The target was a NusB/RsmB/TIM44 domain-containing protein from Acholeplasmataceae.

Target sequence: MEDKIARIKAMIYLYNADINNELDLDAKFIKEKCNDKLAYSIIIGTLMKLDSIDFLINKYITNYSLNRLNYVTRSIVRSATYELIYTDAKPEVVINTALDLCHEYTELEHGESSRLVNSLLDRIYKETKDGRS

Starting minibinder sequence: SPLFLNPREAKRMAKLISFLNEYVKDKEYEDAIFQAKLIKNILRGMRSEISEAQFKKIFNYVDKTEKEAKKLQ

The predicted pose of the binder on its target:
Amino acid sequence: MEDKIARIKAMIYLYNADINNELDLDAKFIKEKCNDKLAYSIIIGTLMKLDSIDFLINKYITNYSLNRLNYVTRSIVRSATYELIYTDAKPEVVINTALDLCHEYTELEHGESSRLVNSLLDRIYKETKDGRS
Amino acid sequence: SPLFLNPREAKRMAKLISFLNEYVKDKEYEDAIFQAKLIKNILRGMRSEISEAQFKKIFNYVDKTEKEAKKLQ
Repeated sequence: MEDKIARIKAMIYLYNADINNELDLDAKFIKEKCNDKLAYSIIIGTLMKLDSIDFLINKYITNYSLNRLNYVTRSIVRSATYELIYTDAKPEVVINTALDLCHEYTELEHGESSRLVNSLLDRIYKETKDGRS
Repeated sequence: SPLFLNPREAKRMAKLISFLNEYVKDKEYEDAIFQAKLIKNILRGMRSEISEAQFKKIFNYVDKTEKEAKKLQ
């Protein structure tokens, strides 16, 4: 529950930064706006690696591009991709939380976002972190 | 010009290290330790993206800074 709340905070920050064209990494500003350590680390890591994360999303997304995703779904996928690649969070927890957020915050999309997000995040994880051996 | 494969990421990493240094300068050692651990996790995920020399240079600096902050907190 506490980790889900942190993920929501990170998603909301990234969403607001995205719609305002303020995806610049400004660690001092982010620290002032966010006092949850997990949310802070997700925001910082996502913005640090934003170019690489967006490249991976565009590489593995099917029938879409990153820029065609709504802002909420885009923020969910970006932050989840960071956690899958750069943290020891369990991939099933990260993906299931991302799906819960899609249902809760993008319910108007008739479940299409959830299936796309599930397929996309699973593919990113398997092709980057799980597929080296 | 080439600390990292991506010049934008090099600039972002430099910003994270600068903020780590500010925490230590301001004696905010708990935050410095947390920031250092965050940077090290990001670097581990980048290991195949940068040269071993570049990885070790940055990682060792951040790791040393973390250890010094732990002694001072």

All structures and binding outcomes here came from computational prediction, and none was measured.

## Round 1: I42R

Binder I42, on helix 2, rested against target M48 and K49. With I42R introduced, predicted affinity fell sharply, and the starting design remained the parent. The variant could not be placed reliably on the target. Arginine probably cost a hydrophobic contact while bringing positive charge near target K49.

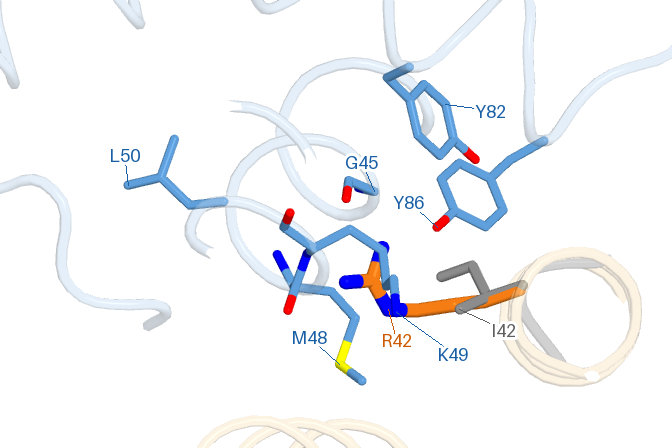
I42R, overlaid on the parent's pose near target M48 and K49, with the old side chain gray, the new one orange and target residues blue. Throughout, dashed lines are the polar contacts of just the one model drawn; only those that persist from model to model count as bonds in the text.

## Round 2: E9Q

Looked at E9Q, on helix 1, where the glutamate formed a salt bridge with target K49 and a hydrogen bond to target S52. The predicted call was much weaker binding. No dependable bound arrangement emerged. Glutamine keeps the size and can still hydrogen bond, so the missing charge was the likely cause.

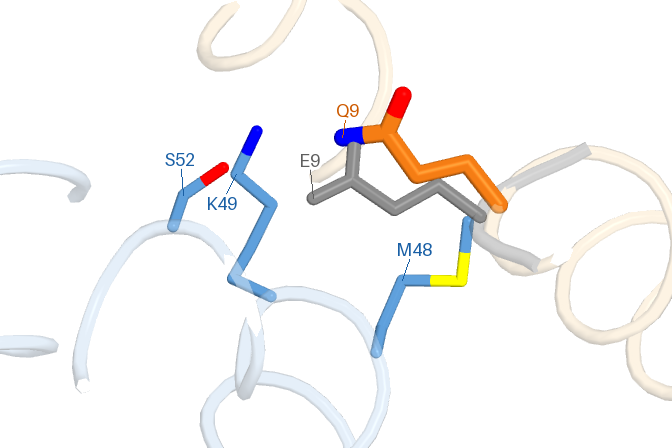
E9Q beside target M48, K49 and S52.

## Round 3: R12D+Y23M+I42V

On helix 1, binder R12 lay against target L25 and M48 and paired with target D51, while binder Y23 grazed target K31 and Y40. Binder I42 contacted target M48 and K49. In the prediction, R12D+Y23M+I42V made for a worse binder.

D12 retained only target L25, M23 settled against target K31, and V42 just brushed target M48 and Y82. Binder L16 also lost target M48, although binder K15 gained a hydrogen bond to the target L25 backbone. The broken salt bridge and thinner packing may both have contributed.

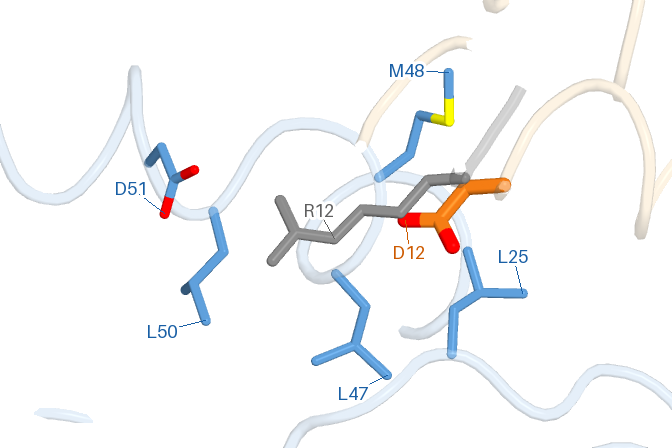
R12D with target L25, M48 and D51.

## Round 4: E9F+L38M+M46W

Binder E9 engaged target K49 and S52. On helix 2, L38 sat against target Y40, S41 and I44, and binder M46 against target M48 and K49. Versus the parent, E9F+L38M+M46W was predicted to be much the weaker binder. Its placement was too uncertain to read contacts. Losing the charge at position 9 might have sufficed, as in round 2, so the other mutations could not be judged.

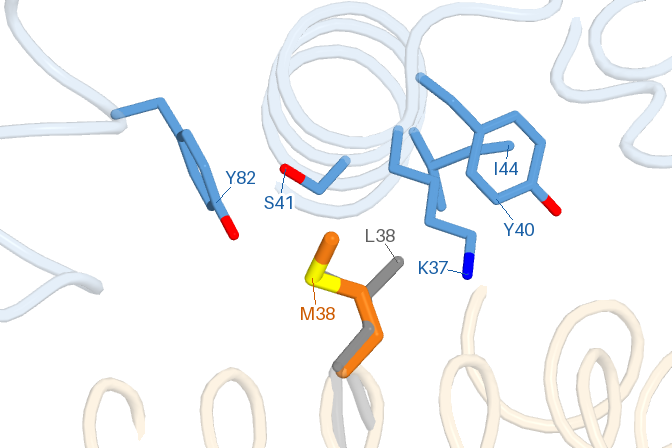
L38M, overlaid on the parent's pose near target Y40, S41 and I44.

## Round 5: L38Y

Binder L38 nestled against target Y40, S41 and I44. With L38Y introduced, computed affinity dropped steeply. The tyrosine kept target Y40 and S41 and reached target K37, hydrogen bonding to its backbone, but gave up target I44. Binder L16 lost target M48, and binder M46 lost target K49. The ring was probably too bulky here and disturbed the neighboring packing.

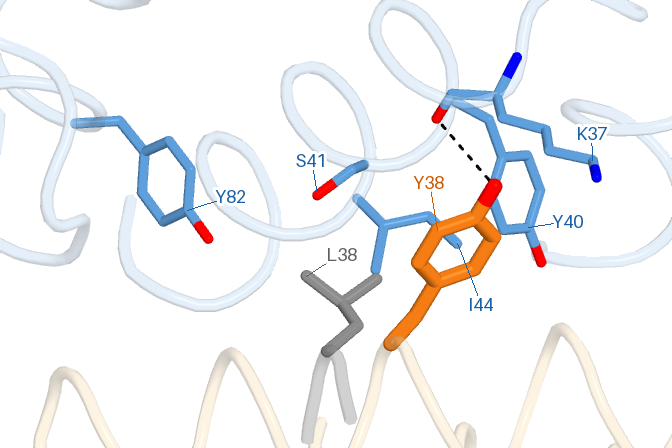
L38Y among target K37, Y40, S41 and I44.

## Round 6: R12Q+L38I+E49Q

Looked at R12Q+L38I+E49Q next. Binder R12 and E49 (helix 2) had salt bridges to target D51 and K49, respectively, and binder L38 touched target Y40, S41 and I44. The prediction was a large reduction in binding.

Q12 kept target L25 and M48, I38 no longer reached target I44, and Q49 only skimmed target K49. Both salt bridges were gone. New ones, from binder R8 to target D24 and binder E28 to target K31, apparently could not make up for the combined losses.

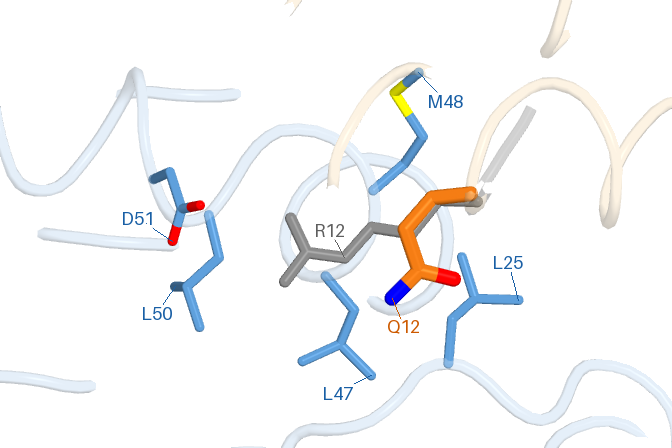
R12Q near target L25, M48 and D51.

## Round 7: E30D

Binder E30, on helix 2, formed a salt bridge with target K37. As modelled, E30D made for an essentially unchanged binder, and it was not kept. The shorter aspartate held no lasting contact with the target, suggesting that this salt bridge contributed little.

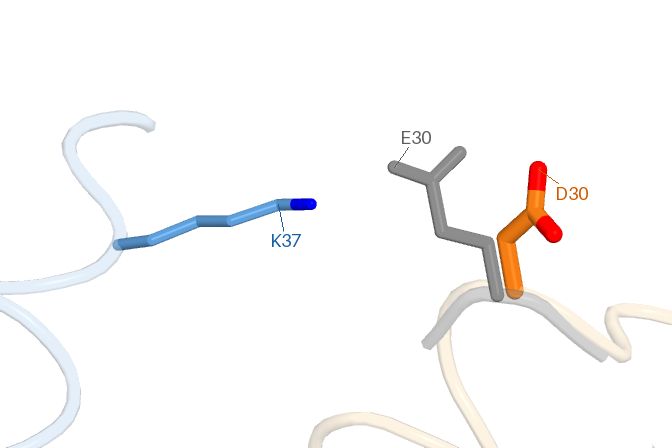
E30D and target K37.

## Round 8: E9L+R12K+M46Y

Binder E9 and R12 paired with target K49 and D51, respectively, and binder M46 covered target M48 and K49. Versus the parent, E9L+R12K+M46Y was expected to bind far more weakly. The complex was too uncertain to interpret. Lysine preserved the charge at position 12, but leucine removed it at position 9, a plausible cause that this combination did not isolate.

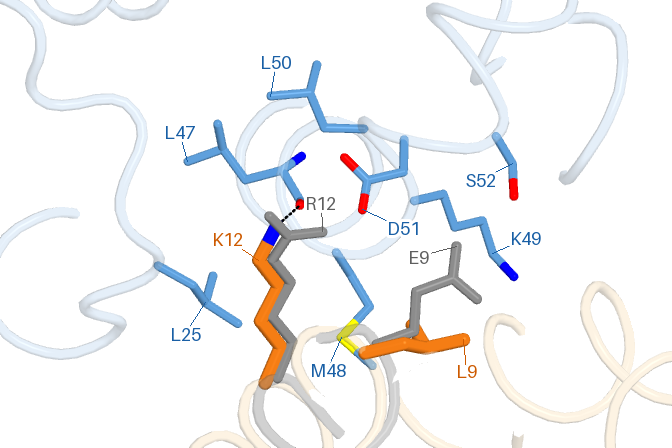
R12K and E9L with target M48, K49, D51 and S52.

## Round 9: E9D+R12W+F34E

Binder F34, on helix 2, leaned on target K37 and Y40, while binder E9 and R12 bridged to target K49 and D51. With E9D+R12W+F34E introduced, predicted affinity fell heavily. No trustworthy binding mode was found. Tryptophan cannot replace arginine's charge, and glutamate offers little of phenylalanine's nonpolar surface, so either could have hurt.

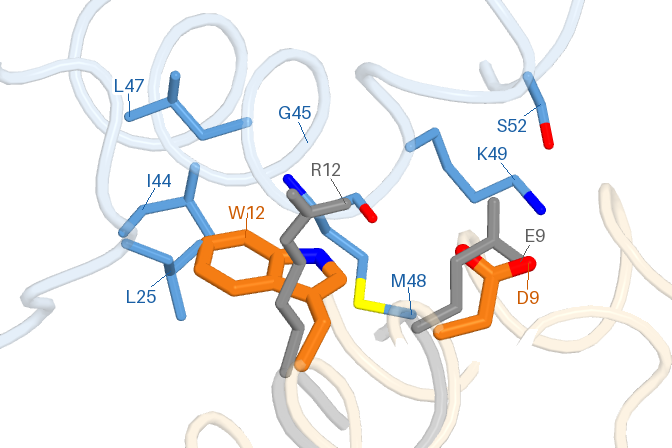
R12W and E9D, overlaid on the parent's pose near target L25, M48, K49 and S52.

## Round 10: R12A

Looked at R12A alone, trimming the arginine that spanned target L25, M48 and D51. The predicted call was reduced binding. Alanine touched only target M48, and binder Y23 gained contact with target K31. Arginine therefore seemed to do two jobs, packing through its aliphatic stem and pairing with target D51 through its charged tip.

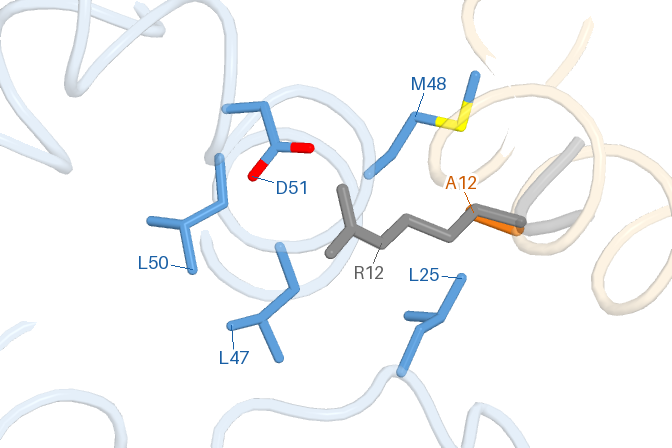
R12A beside target L25, M48 and D51.

## Round 11: F19D

Binder F19, on helix 1, lay across target A27, K28 and K31. F19D made for a better predicted binder and became the parent.

The aspartate stayed against target A27 and hydrogen bonded to its backbone, despite the like charge of target D26 nearby. Binder I42 gained target G45, while binder M46 lost target M48. The new hydrogen bond may have outweighed the repulsion and the loss of the ring.

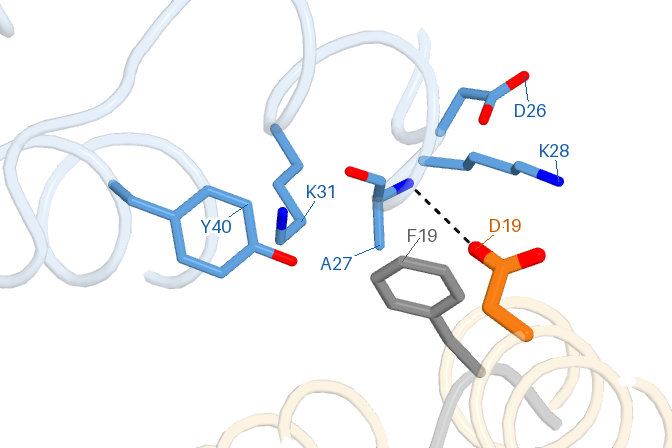
F19D with target D26, A27, K28 and K31.

## Round 12: F34V

The ring of binder F34 met target K37 and Y40. Versus the new parent, F34V was computed to be a far weaker binder. Valine still touched both residues, binder I42 gained target M48, and binder R8 lost packing against target D51. These shifts did not readily explain so large a drop. Possibly valine buried less surface, or its β-branching suited the helix poorly.

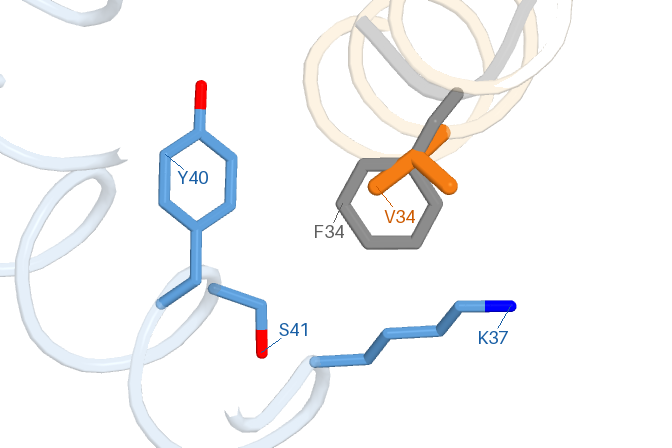
F34V near target K37, Y40 and S41.

## Round 13: E9D

Binder E9 still paired with target K49 and hydrogen bonded to target S52. With E9D introduced, predicted affinity held about steady, and the parent was retained. Aspartate lost the hydrogen bond but kept the salt bridge, and both it and binder M46 picked up target M48. Set beside E9Q, this suggested that charge mattered more than length, and that the loss in round 9 came mainly from the other mutations.

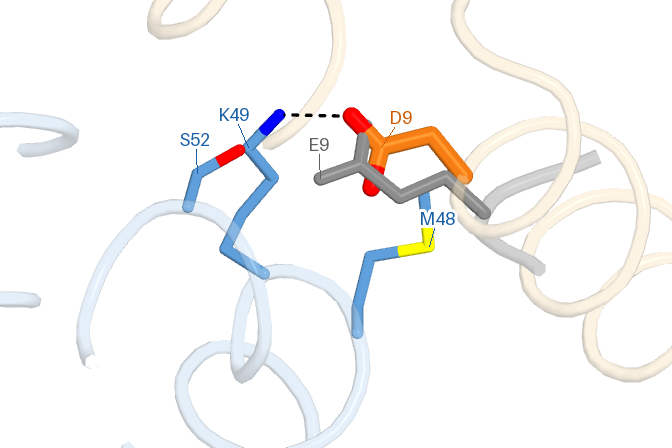
E9D with target M48, K49 and S52.

## Round 14: E30D+F34E+I42A

Looked at E30D+F34E+I42A, all on helix 2. In this parent, binder E30 had no stable partner, binder F34 touched target K37 and Y40, and binder I42 touched target G45. The predicted call was greatly reduced binding. The variant found no reliable position on the target. Since E30D had been neutral earlier, stripping hydrophobic surface from position 34, 42 or both was the likelier cause.

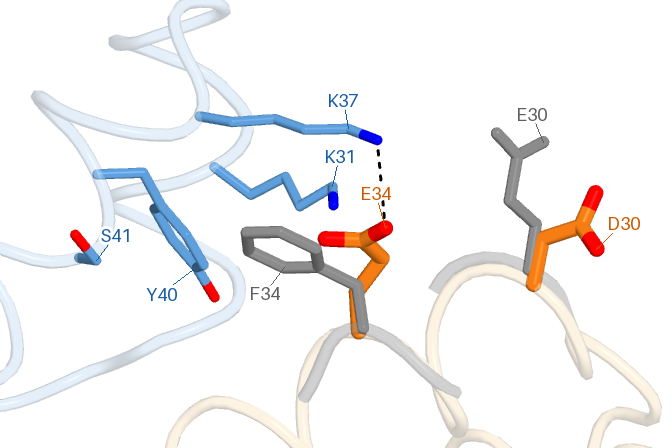
F34E and E30D near target K31, K37, Y40 and S41.

## Round 15: R12T+M13Y+F34L

Binder R12 and M13, neighbors on helix 1, shared target M48, with the arginine also reaching target L25 and D51. Binder F34 lay on target K37 and Y40. R12T+M13Y+F34L made for a much worse binder in the prediction. No contacts could be assigned with confidence. Positions 12 and 34 had each been sensitive alone, so the effect of M13Y remained unknown.

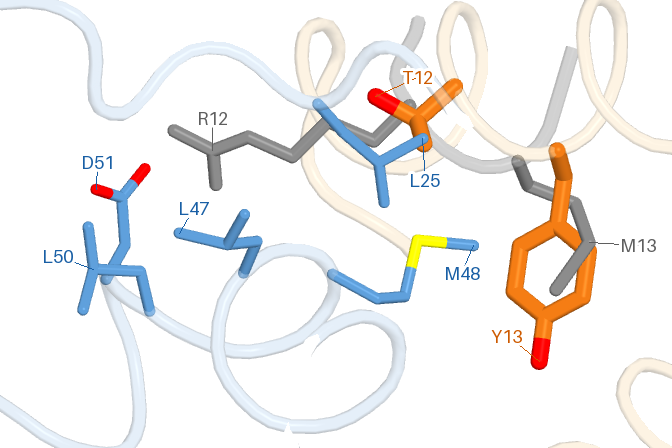
R12T and M13Y with target L25, M48 and D51.

## Round 16: K15R

Binder K15, on helix 1, formed a salt bridge with target D26 in this parent. Versus the parent, K15R was predicted to be the weaker binder. Arginine made the same salt bridge, so the contacts left the decline unexplained.

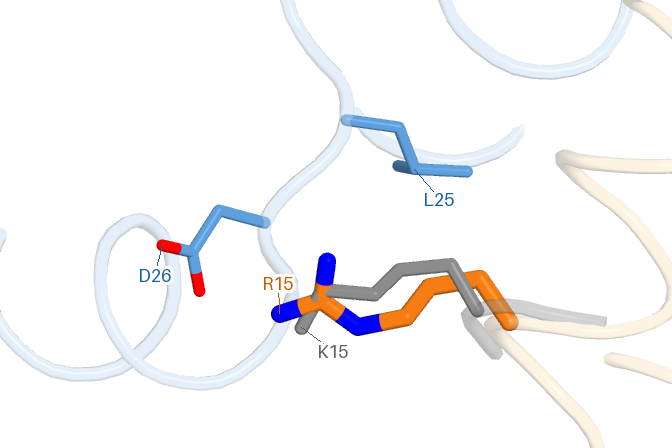
K15R beside target L25 and D26.

## Round 17: D19F+Y23L+D63E

Binder D19 hydrogen bonded to the target A27 backbone, and binder Y23 lightly brushed target A27, K28 and K31. Binder D63, on helix 3, had no persistent target contact. With D19F+Y23L+D63E introduced, predicted affinity rose, and this variant became the parent.

The restored F19 again covered target A27, K28 and K31, removing the like charge near target D26, and binder M46 regained target M48. Neither L23 nor E63 held a steady contact. Because F19D had helped earlier, the reversion could not simply take the credit. The other two mutations may have acted indirectly, perhaps because leucine and glutamate favor helices more than the residues they replaced.

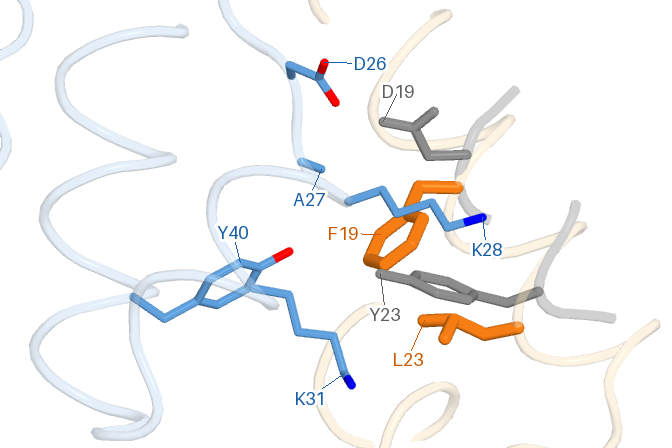
D19F and Y23L with target D26, A27, K28 and K31.

## Round 18: L16I+F19L+M46W

Looked at L16I+F19L+M46W. Binder L16, on helix 1, spanned target L25, I44 and M48; binder F19 covered target A27, K28 and K31; and binder M46 touched target M48. The predicted call was little change in binding, and the parent stayed.

I16 kept only target M48 and L19 lost target K31, whereas W46 spread over target M48, K49 and Y86. Binder E22 and L23 gained target K28 and K31, respectively, and binder R12 hydrogen bonded to the target M48 backbone. Gains and losses may have cancelled.

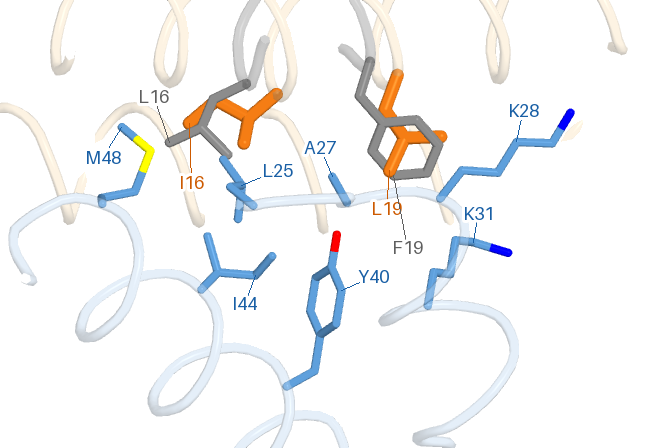
F19L and L16I among target L25, A27, K28, K31, I44 and M48.

## Round 19: L3T+E9V+M46N

Binder L3 sat in a loop without regular target contact, binder E9 engaged target K49 and S52, and binder M46 touched target M48. L3T+E9V+M46N made for a far worse predicted binder and was dropped.

T3 remained unengaged, V9 only grazed target M48, and N46 lay against target K49 and hydrogen bonded to it. Binder E49 lost its hydrogen bond to target Y86. Removing the acid at position 9 was again the leading suspect, though it was not isolated here.

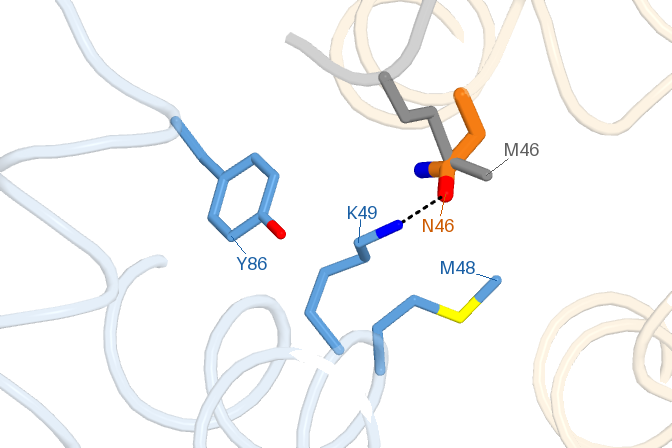
M46N near target M48, K49 and Y86.

## Final design

The best design came from round 17: SPLFLNPREAKRMAKLISFLNELVKDKEYEDAIFQAKLIKNILRGMRSEISEAQFKKIFNYVEKTEKEAKKLQ

It was predicted to bind far better than the start, with a confidently modelled interface. Since position 19 had returned to phenylalanine, it differed from the start only by Y23L+D63E. The net gain thus belonged to that pair, although neither was tested alone and neither steadily touched the target. Contacts absent at the start included binder K15 against target L25, a salt bridge from binder E22 to target K28, and a hydrogen bond from binder E49 to target Y86.

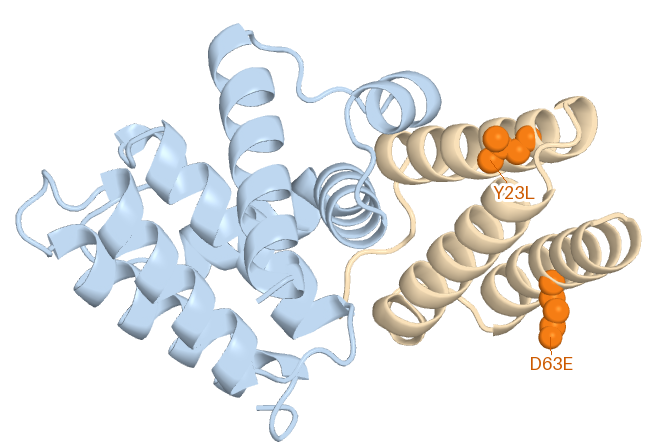
The final complex, with the target pale blue, the binder pale orange and side chains that differ from the start as orange spheres.

## What this target wants from a binder

The predictions favored two helices presenting a hydrophobic face bordered by complementary charges. Binder M13, L16 and M46 gathered around target M48, while binder F34 and L38 covered target Y40 and its neighbors. Phenylalanine was preferred over valine at 34, leucine over tyrosine at 38, and isoleucine over arginine at 42.

Among the charges, the predictions favored an acid at binder position 9, either glutamate or aspartate, facing target K49, and arginine at 12, reaching target D51. Binder R8, E22, D31 and E49 supplied further salt bridges that were never tested singly, while the one from binder E30 seemed dispensable. Position 19 accepted either a ring for packing or an aspartate for hydrogen bonding, and tryptophan at 46 was tolerated in one combination.

The predictions argued against neutralizing position 9, removing the arginine at 12, shrinking 34, putting a bulky ring at 38 or placing positive charge at 42. Even the conservative K15R was disfavored in the parent where it was tried. The best predicted binding came from keeping the central contacts intact and adding Y23L+D63E outside them.